The target is the UPF0301 protein D6761_12000, or possibly one domain of it.

Target sequence: MTDEPQTTSLAPGFLVSVPQLQDPNFDHAVVFLIAHGEEGAFGLTVNRRADVDLEDVLDELELPAADHANGEVLLGGPVEPGRGFLLHGGDTPLPGAETVGDGIHLSGEPETLRLAVAGATPFRLCLGYAGWGPGQLEAEFTQGAWLTAPAAPRYLFELPVNQVWERVLRDIGIDPATIRLSDDGPAN

Starting minibinder: MLPIRLSPRQLIRVYERMALDYLEFVAASGGEPSIDDFDRYYPSGEMSREEKLEILERYAEAQQ

This is the structural model for those sequences.
């Protein structure tokens, strides 16, 4: 009759999708899970590029354009895709940011984006987010849709986005070639 | 509080990228694209079903 606690948080950390997750938003996805509790969960996909130029975002926000080779614009998820979430690296959060992982800081504020663009700290601007309702992530995890991995800034800021999924799997000891792409569900 | 927000024109660009990603996913899975599925997977109060259909159709034709 003893149940395990149902409130154990998976945040902060990475969720790594496996092929049985049949959702186009999360095909070969790595999600940085930022919050997870009884109300649900919140995360940002960190390995999908957006077709929005950072310079255009800065212009719309009336922020100065500067050398921004240290940053990139990503599709963070399907919820509110017009809303931006800044992830930045370095040891210390910029003004307006909060630390959400070891060497990883989050802000939704334009002033923090201005400071990131002006500085040398690596950053990613994630458009939209991934959200889970109460109990939803736990159910998906129990069904084997996600693997977990430690979040680290090198995956966010140092790798090409198309290498992140495979590299995270290898670093936790899983050969991507051995993850089956087969689906045991009904034929379509 | 003043969040980072895209303009309506930039939002269209985001949906164009999402349509391309969806079409690639469907092609790899051997399925057929569907506006009902696209609307369900990519919800937005700021983008109508009709607008999503126009975007999806434009990029489905471009991939032929």
């Amino acid at each position: 009759m003893t149940d395990e606690p149902q409130t154990t948080s998976l945040a902060p950390g990475f969720l790594v999708s496996v092929p049985q997750l049949q959702d186009p938003n999360f095909d070969h996805a790595v999600v940085f899970l930022i919050a997870h509790g009884e109300e649900g969960a919140f995360g940002l996909t960190v390995n999908r590029r957006a077709d929005v130029d950072l310079e255009d975002v800065l212009d719309e926000l009336e922020l100065p354009a500067a050398d921004h080779a240290n940053g990139e614009v990503l599709l963070g998820g399907p919820v509110e895709p017009g809303r931006g979430f800044l992830l930045h690296g370095g040891d210390t959060p910029l003004p307006g940011a909060e630390t959400v992982g070891d060497g990883i800081h989050l802000s939704g504020e334009p002033e923090t984006l201005r400071l990131a663009v002006a500085g040398a700290t690596p950053f990613r601007l994630c458009l939209g987010y991934a959200g889970w309702g109460p109990g939803q992530l736990e159910a998906e995890f129990t069904q084997g849709a996600w693997l977990t991995a430690p979040a680290a800034p090198r995956y966010l800021f140092e790798l090409p986005v198309n290498q992140v999924w495979e590299r995270v799997l290898r670093d936790i000891g899983i050969d991507p070639a051995t993850i089956r792409l087969s689906d045991d569900g009904p034929a379509n | 509080m003043l969040p980072i927000r895209l303009s309506p024109r930039q939002l269209i660009r985001v949906y164009e990228r999402m349509a391309l990603d969806y079409l690639e996913f469907v092609a790899a899975s051997g399925g057929e694209p569907s506006i009902d599925d696209f609307d369900r997977y990519y919800p937005s109060g700021e983008m109508s079903r009709e607008e999503k259909l126009e975007i999806l159709e434009r990029y489905a034709e471009a991939q032929q």

Every structure and binding effect below was computed rather than measured, so however plausible, each is only a prediction.

## L11I/P43S

Binder Leu11, in the first helix, rested against target Pro81, while binder Pro43, in a loop, grazed target Pro78. The mutant ranked about level with the starting design, which remained the parent. Ile11 shifted to target Gly82, binder Val14 took up packing on Pro81, and Ser43 made no lasting contact. The hydrophobic contacts seem simply to have been redistributed.

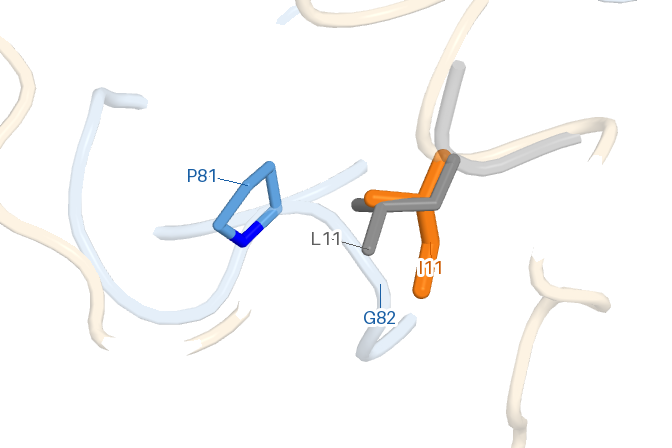
L11I near target Pro81 and Gly82, with the old side chain in gray, the new one in orange and target residues in blue. Here and below, any dashes link polar atoms that lie close in one sampled model; the discussion ignores those that don't recur across predictions.

## L2V/S29R

Binder Leu2 brushed the target's Gly108, Glu109 and Pro110, and Ser29, in the first helix, had no steady partner. This mutant ranked better and became the parent. Val2 stayed peripheral, but Arg29 formed a salt bridge with target Asp27. A long, positive side chain reaching an acidic loop residue is the likelier explanation, although the swaps were not tested separately.

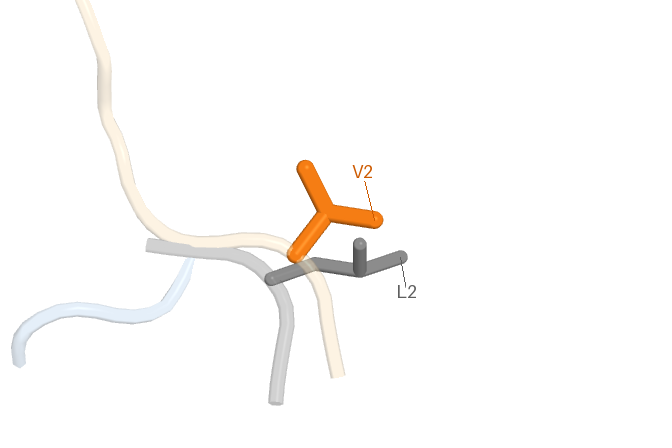
L2V, with no target residue near enough to draw.

## V14Y/Y42F

Binder Val14 lightly touched target Val52, Leu75, Pro81 and Leu127, and binder Tyr42 lay against target Pro24 and Asn25. The pair ranked far lower than the parent, and no reliable complex emerged. Tyrosine may have been too bulky for the space around position 14, though the loss of Tyr42's hydroxyl could also have mattered.

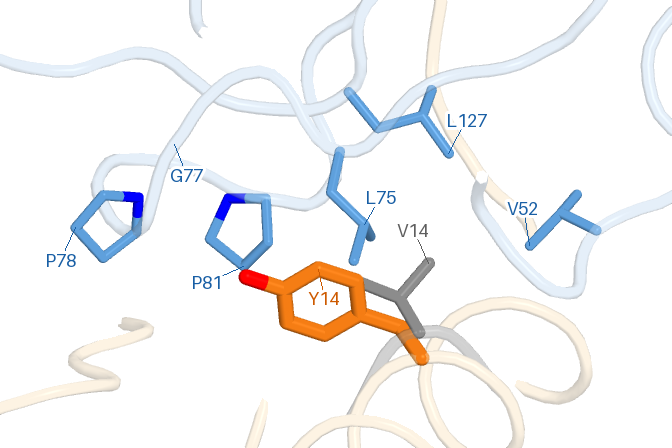
V14Y among target Val52, Leu75, Pro78, Pro81 and Leu127.

## L6N/R17M

Binder Leu6 packed against target Gly82 and Leu127 and shared a backbone hydrogen bond with Gly82. Binder Arg17 leaned on target Leu75 and made a salt bridge with Asp51. The mutant ranked much worse, with its placement on the target uncertain. Either swap could be responsible: one put a polar amide in a greasy spot, and the other removed a complementary charge.

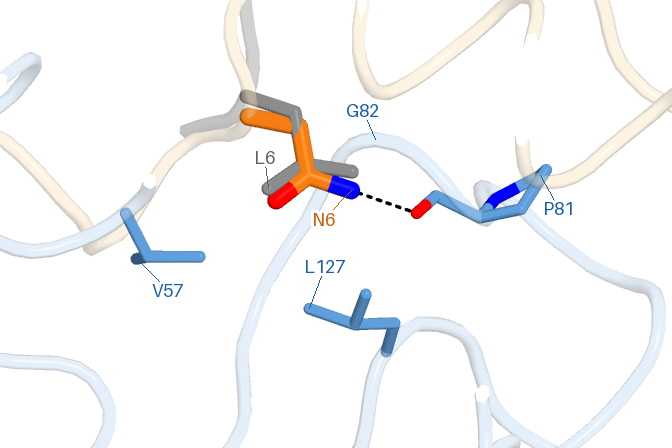
L6N beside target Val57, Pro81, Gly82 and Leu127.

## M1R/Y15P

Binder Met1 only skimmed target Glu109, whereas Tyr15, in the first helix, sat against target Pro81. The ranking fell sharply, and the binder had no dependable position. Proline is the natural suspect, since it removes the aromatic ring and lacks the backbone NH that a helix needs.

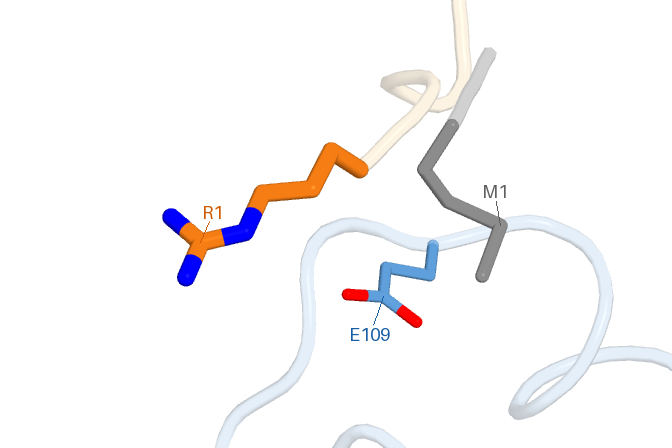
M1R next to target Glu109.

## D21I/E46D

Binder Asp21 made glancing contact with target Arg48 and Leu75. The binder's loop residue Glu46 hydrogen-bonded to the backbone of target Gly82 but also pressed against Glu80, a like charge. With both swaps, the modelled interaction got stronger, and the mutant became the parent.

Ile21 touched the target only lightly, while the shorter Asp46 settled on Pro81, plausibly easing repulsion from Glu80. Elsewhere, binder Leu6 gained packing on target Val57, Arg17 a hydrogen bond to the target's Arg49 backbone, and Arg29 one to target Gln22. Neither swap can take sole credit.

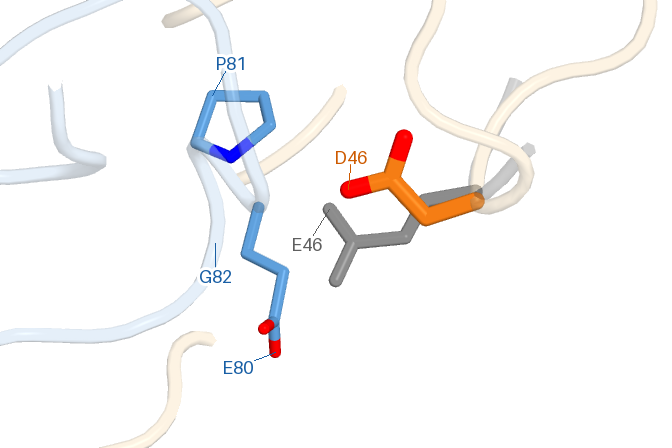
E46D alongside target Glu80, Pro81 and Gly82.

## L6F/F25V

Binder Leu6 now nestled among target Val57, Gly82 and Leu127, and binder Phe25 covered target Gln22, Asp23, Pro24 and Asp27. This mutant ranked far below the parent and gave no trustworthy binding mode. Both positions stayed hydrophobic, so shape probably mattered: phenylalanine may have crowded position 6, and valine may have left the target loop uncovered.

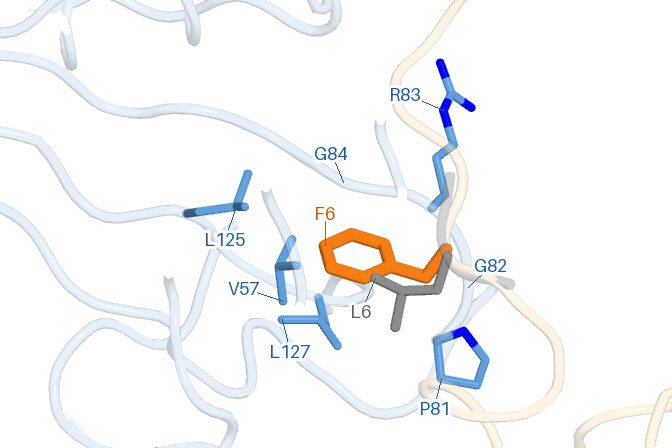
L6F near target Val57, Gly82, Leu125 and Leu127.

## I21Q/P43L

Binder Ile21 grazed target Pro24, Arg48 and Leu75, and binder Pro43 still brushed target Pro78. The modelled interaction became much weaker. Gln21 gained a hydrogen bond to Arg48, but Leu43 found no steady partner. Binder Arg29, Tyr42 and Asp46 also lost their respective contacts with target Gln22, Pro78 and Pro81. Replacing the rigid proline may have unsettled the binder's loop, though the serine in the first mutant had been tolerated.

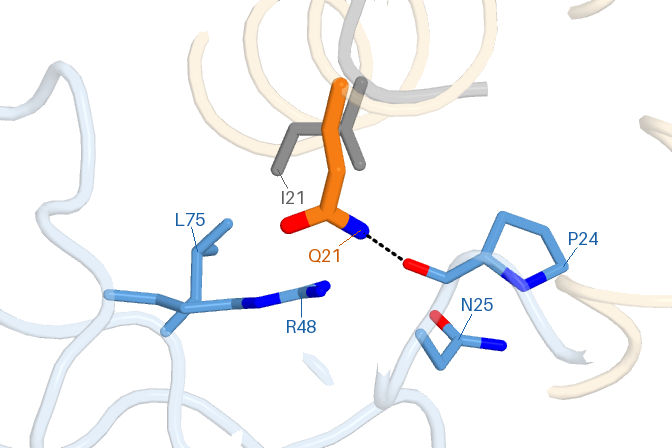
I21Q with target Pro24, Asn25, Arg48 and Leu75.

## L11I/P43E

Binder Leu11 lay on target Pro81, with binder Pro43 just reaching target Pro78. The mutant ranked lower. As before, Ile11 moved to target Gly82 and binder Val14 met Pro81, but binder Asp46 lost its hold there. Glu43 stayed marginal, perhaps adding unwelcome charge near target Glu80. The parent had also changed since L11I/P43S, so glutamate cannot be blamed with certainty.

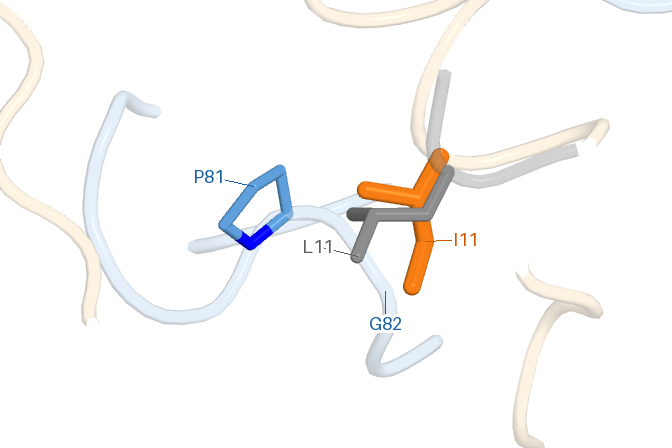
L11I beside target Pro81 and Gly82.

## M18V/R29Y

Binder Met18 spanned target Leu75 and Pro81, while binder Arg29 bonded to target Gln22 and Asp27. The result ranked far worse. Val18 reached only Leu75, and binder Asp46 also came off Pro81. Tyr29 packed against target Gln22, Leu181, Gly185 and Pro186, which apparently could not make up for the lost polar bonds and the thinner cover on Pro81.

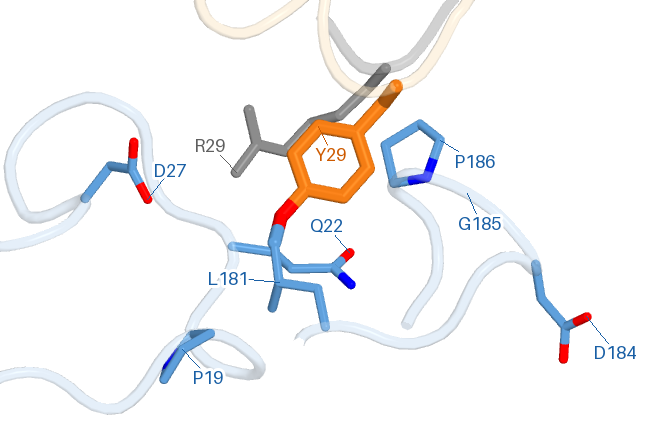
R29Y among target Gln22, Asp27, Leu181, Gly185 and Pro186.

## V2L/R29S

These swaps restored two starting residues, replacing binder Val2, which skimmed target Gly108 to Pro110, and Arg29, the partner of target Gln22 and Asp27. The modelled interaction weakened. Leu2 made the same faint contacts as valine, while Ser29 made no stable ones, again suggesting that arginine was the useful member of the pair.

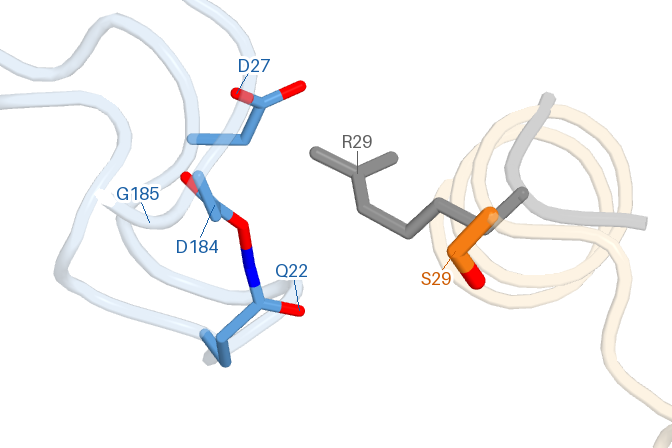
R29S near target Gln22 and Asp27.

## I4S/S44I

Binder Ile4 formed backbone hydrogen bonds with target Gly84 and Gly108, and its packing partners included Pro110, Leu113 and Leu125. Binder Ser44 sat at the fringe of target Pro78, Glu80 and Pro81. The mutant ranked much lower, and no convincing complex formed. Small, polar serine probably left the hydrophobic pocket at position 4 unfilled, though Ile44 may have contributed.

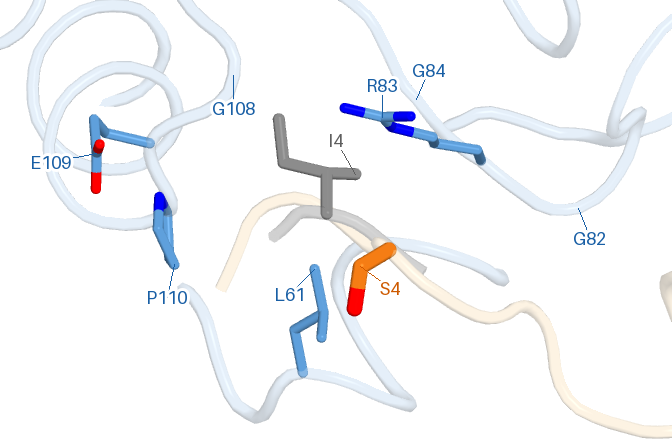
I4S near target Leu61, Gly84, Gly108 and Pro110.

## Q10R/R29N

Binder Gln10 hydrogen-bonded to the backbone of target Asp56, and binder Arg29 held target Gln22 and Asp27. Together the swaps ranked far worse. Yet Arg10 made salt bridges with target Asp56 and Glu60, and binder Ser7 and Tyr42 gained hydrogen bonds. Asn29 hardly reached Gln22, which may account for some of the drop, but the contacts do not explain its size.

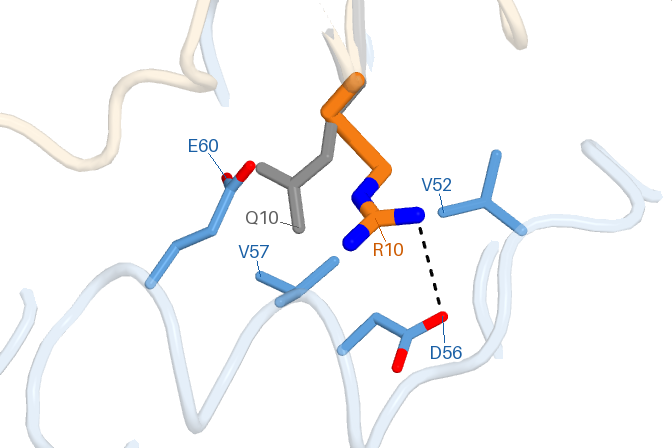
Q10R facing target Val52, Asp56, Val57 and Glu60.

## I4V/R5K

Binder Ile4 filled its pocket between target Gly84 and Gly108, and binder Arg5 paired with target Glu80 despite lying near the positive Arg83. The mutant ranked worse. Val4 still packed on target Leu61, Pro110 and Leu125, but lost Leu113 and the backbone bond to Gly108. Lys5 made no salt bridge, and binder Leu6 slipped off target Val57. Even these conservative swaps seem to have sacrificed needed reach.

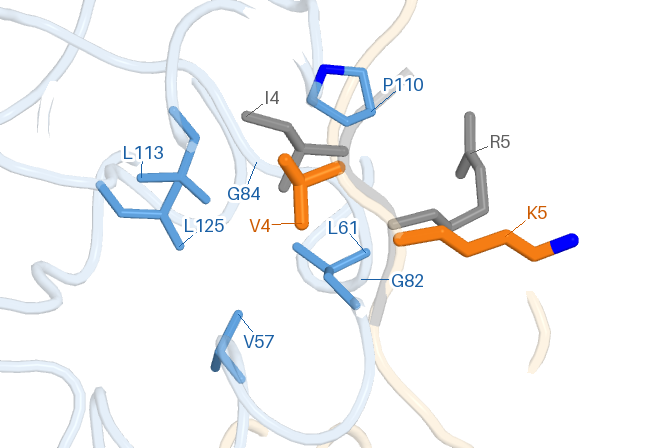
I4V and R5K with target Leu61, Gly82, Gly84, Pro110, Leu113 and Leu125.

## S7G/Q10L

Binder Ser7 rested on target Glu60, and binder Gln10 bonded to the target's Asp56 backbone. This mutant ranked higher and replaced the parent. Gly7 hydrogen-bonded to Glu60 through its backbone, while Leu10 packed along Asp56, Val57 and Glu60. Leucine probably suited the nonpolar parts of this acidic target helix, and glycine may have allowed a closer approach.

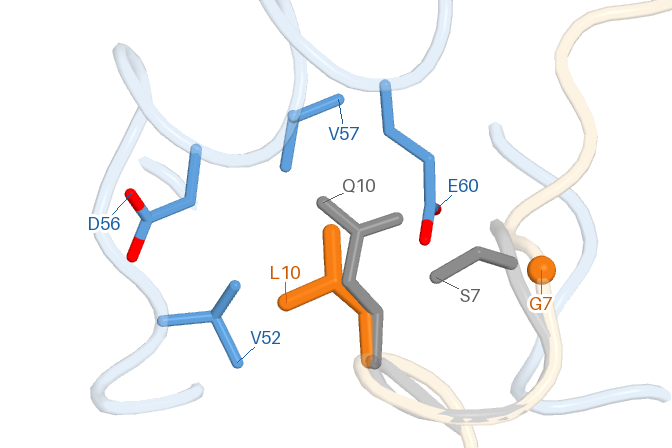
Q10L and S7G beside target Val52, Asp56, Val57 and Glu60.

## What the target wants

The best design carried L2V/S7G/Q10L/D21I/S29R/E46D. It ranked far better than the start, and its interface was predicted with confidence.

Final sequence: MVPIRLGPRLLIRVYERMALIYLEFVAARGGEPSIDDFDRYYPSGDMSREEKLEILERYAEAQQ

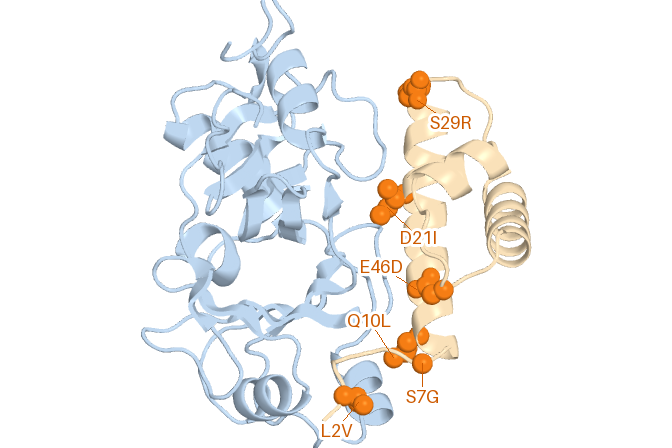
The whole final complex, with the target in pale blue, the binder in pale orange and side chains that differ from the start as orange spheres.

The predictions favor a binder whose N-terminal segment makes backbone hydrogen bonds to target Gly82, Gly84 and Gly108, with Ile4 and Leu6 supplying snug aliphatic packing and Arg5 reaching target Glu80. Along the binder's first helix, they favor Leu10 against target Val57, then Leu11, Tyr15 and Met18 around target Pro81. Aromatic rings at binder positions 22, 25 and 41 cover the target loop around Pro24.

Long, positive side chains suit binder positions 17 and 29, near target Asp51 and Asp27, although Arg29 kept only its hydrogen bond to Gln22 in the final model. Gly7, Ile21 and the short Asp46 also belong to the favored binder, each introduced alongside another swap.

Because all swaps came in pairs, the warnings are tentative. The predictions argue against shrinking binder positions 4, 18, 25 or 29, putting a polar or aromatic residue at 6, adding bulk at 14, or placing proline within the first helix. New salt bridges and hydrogen bonds did not reliably help when established contacts were lost along the way.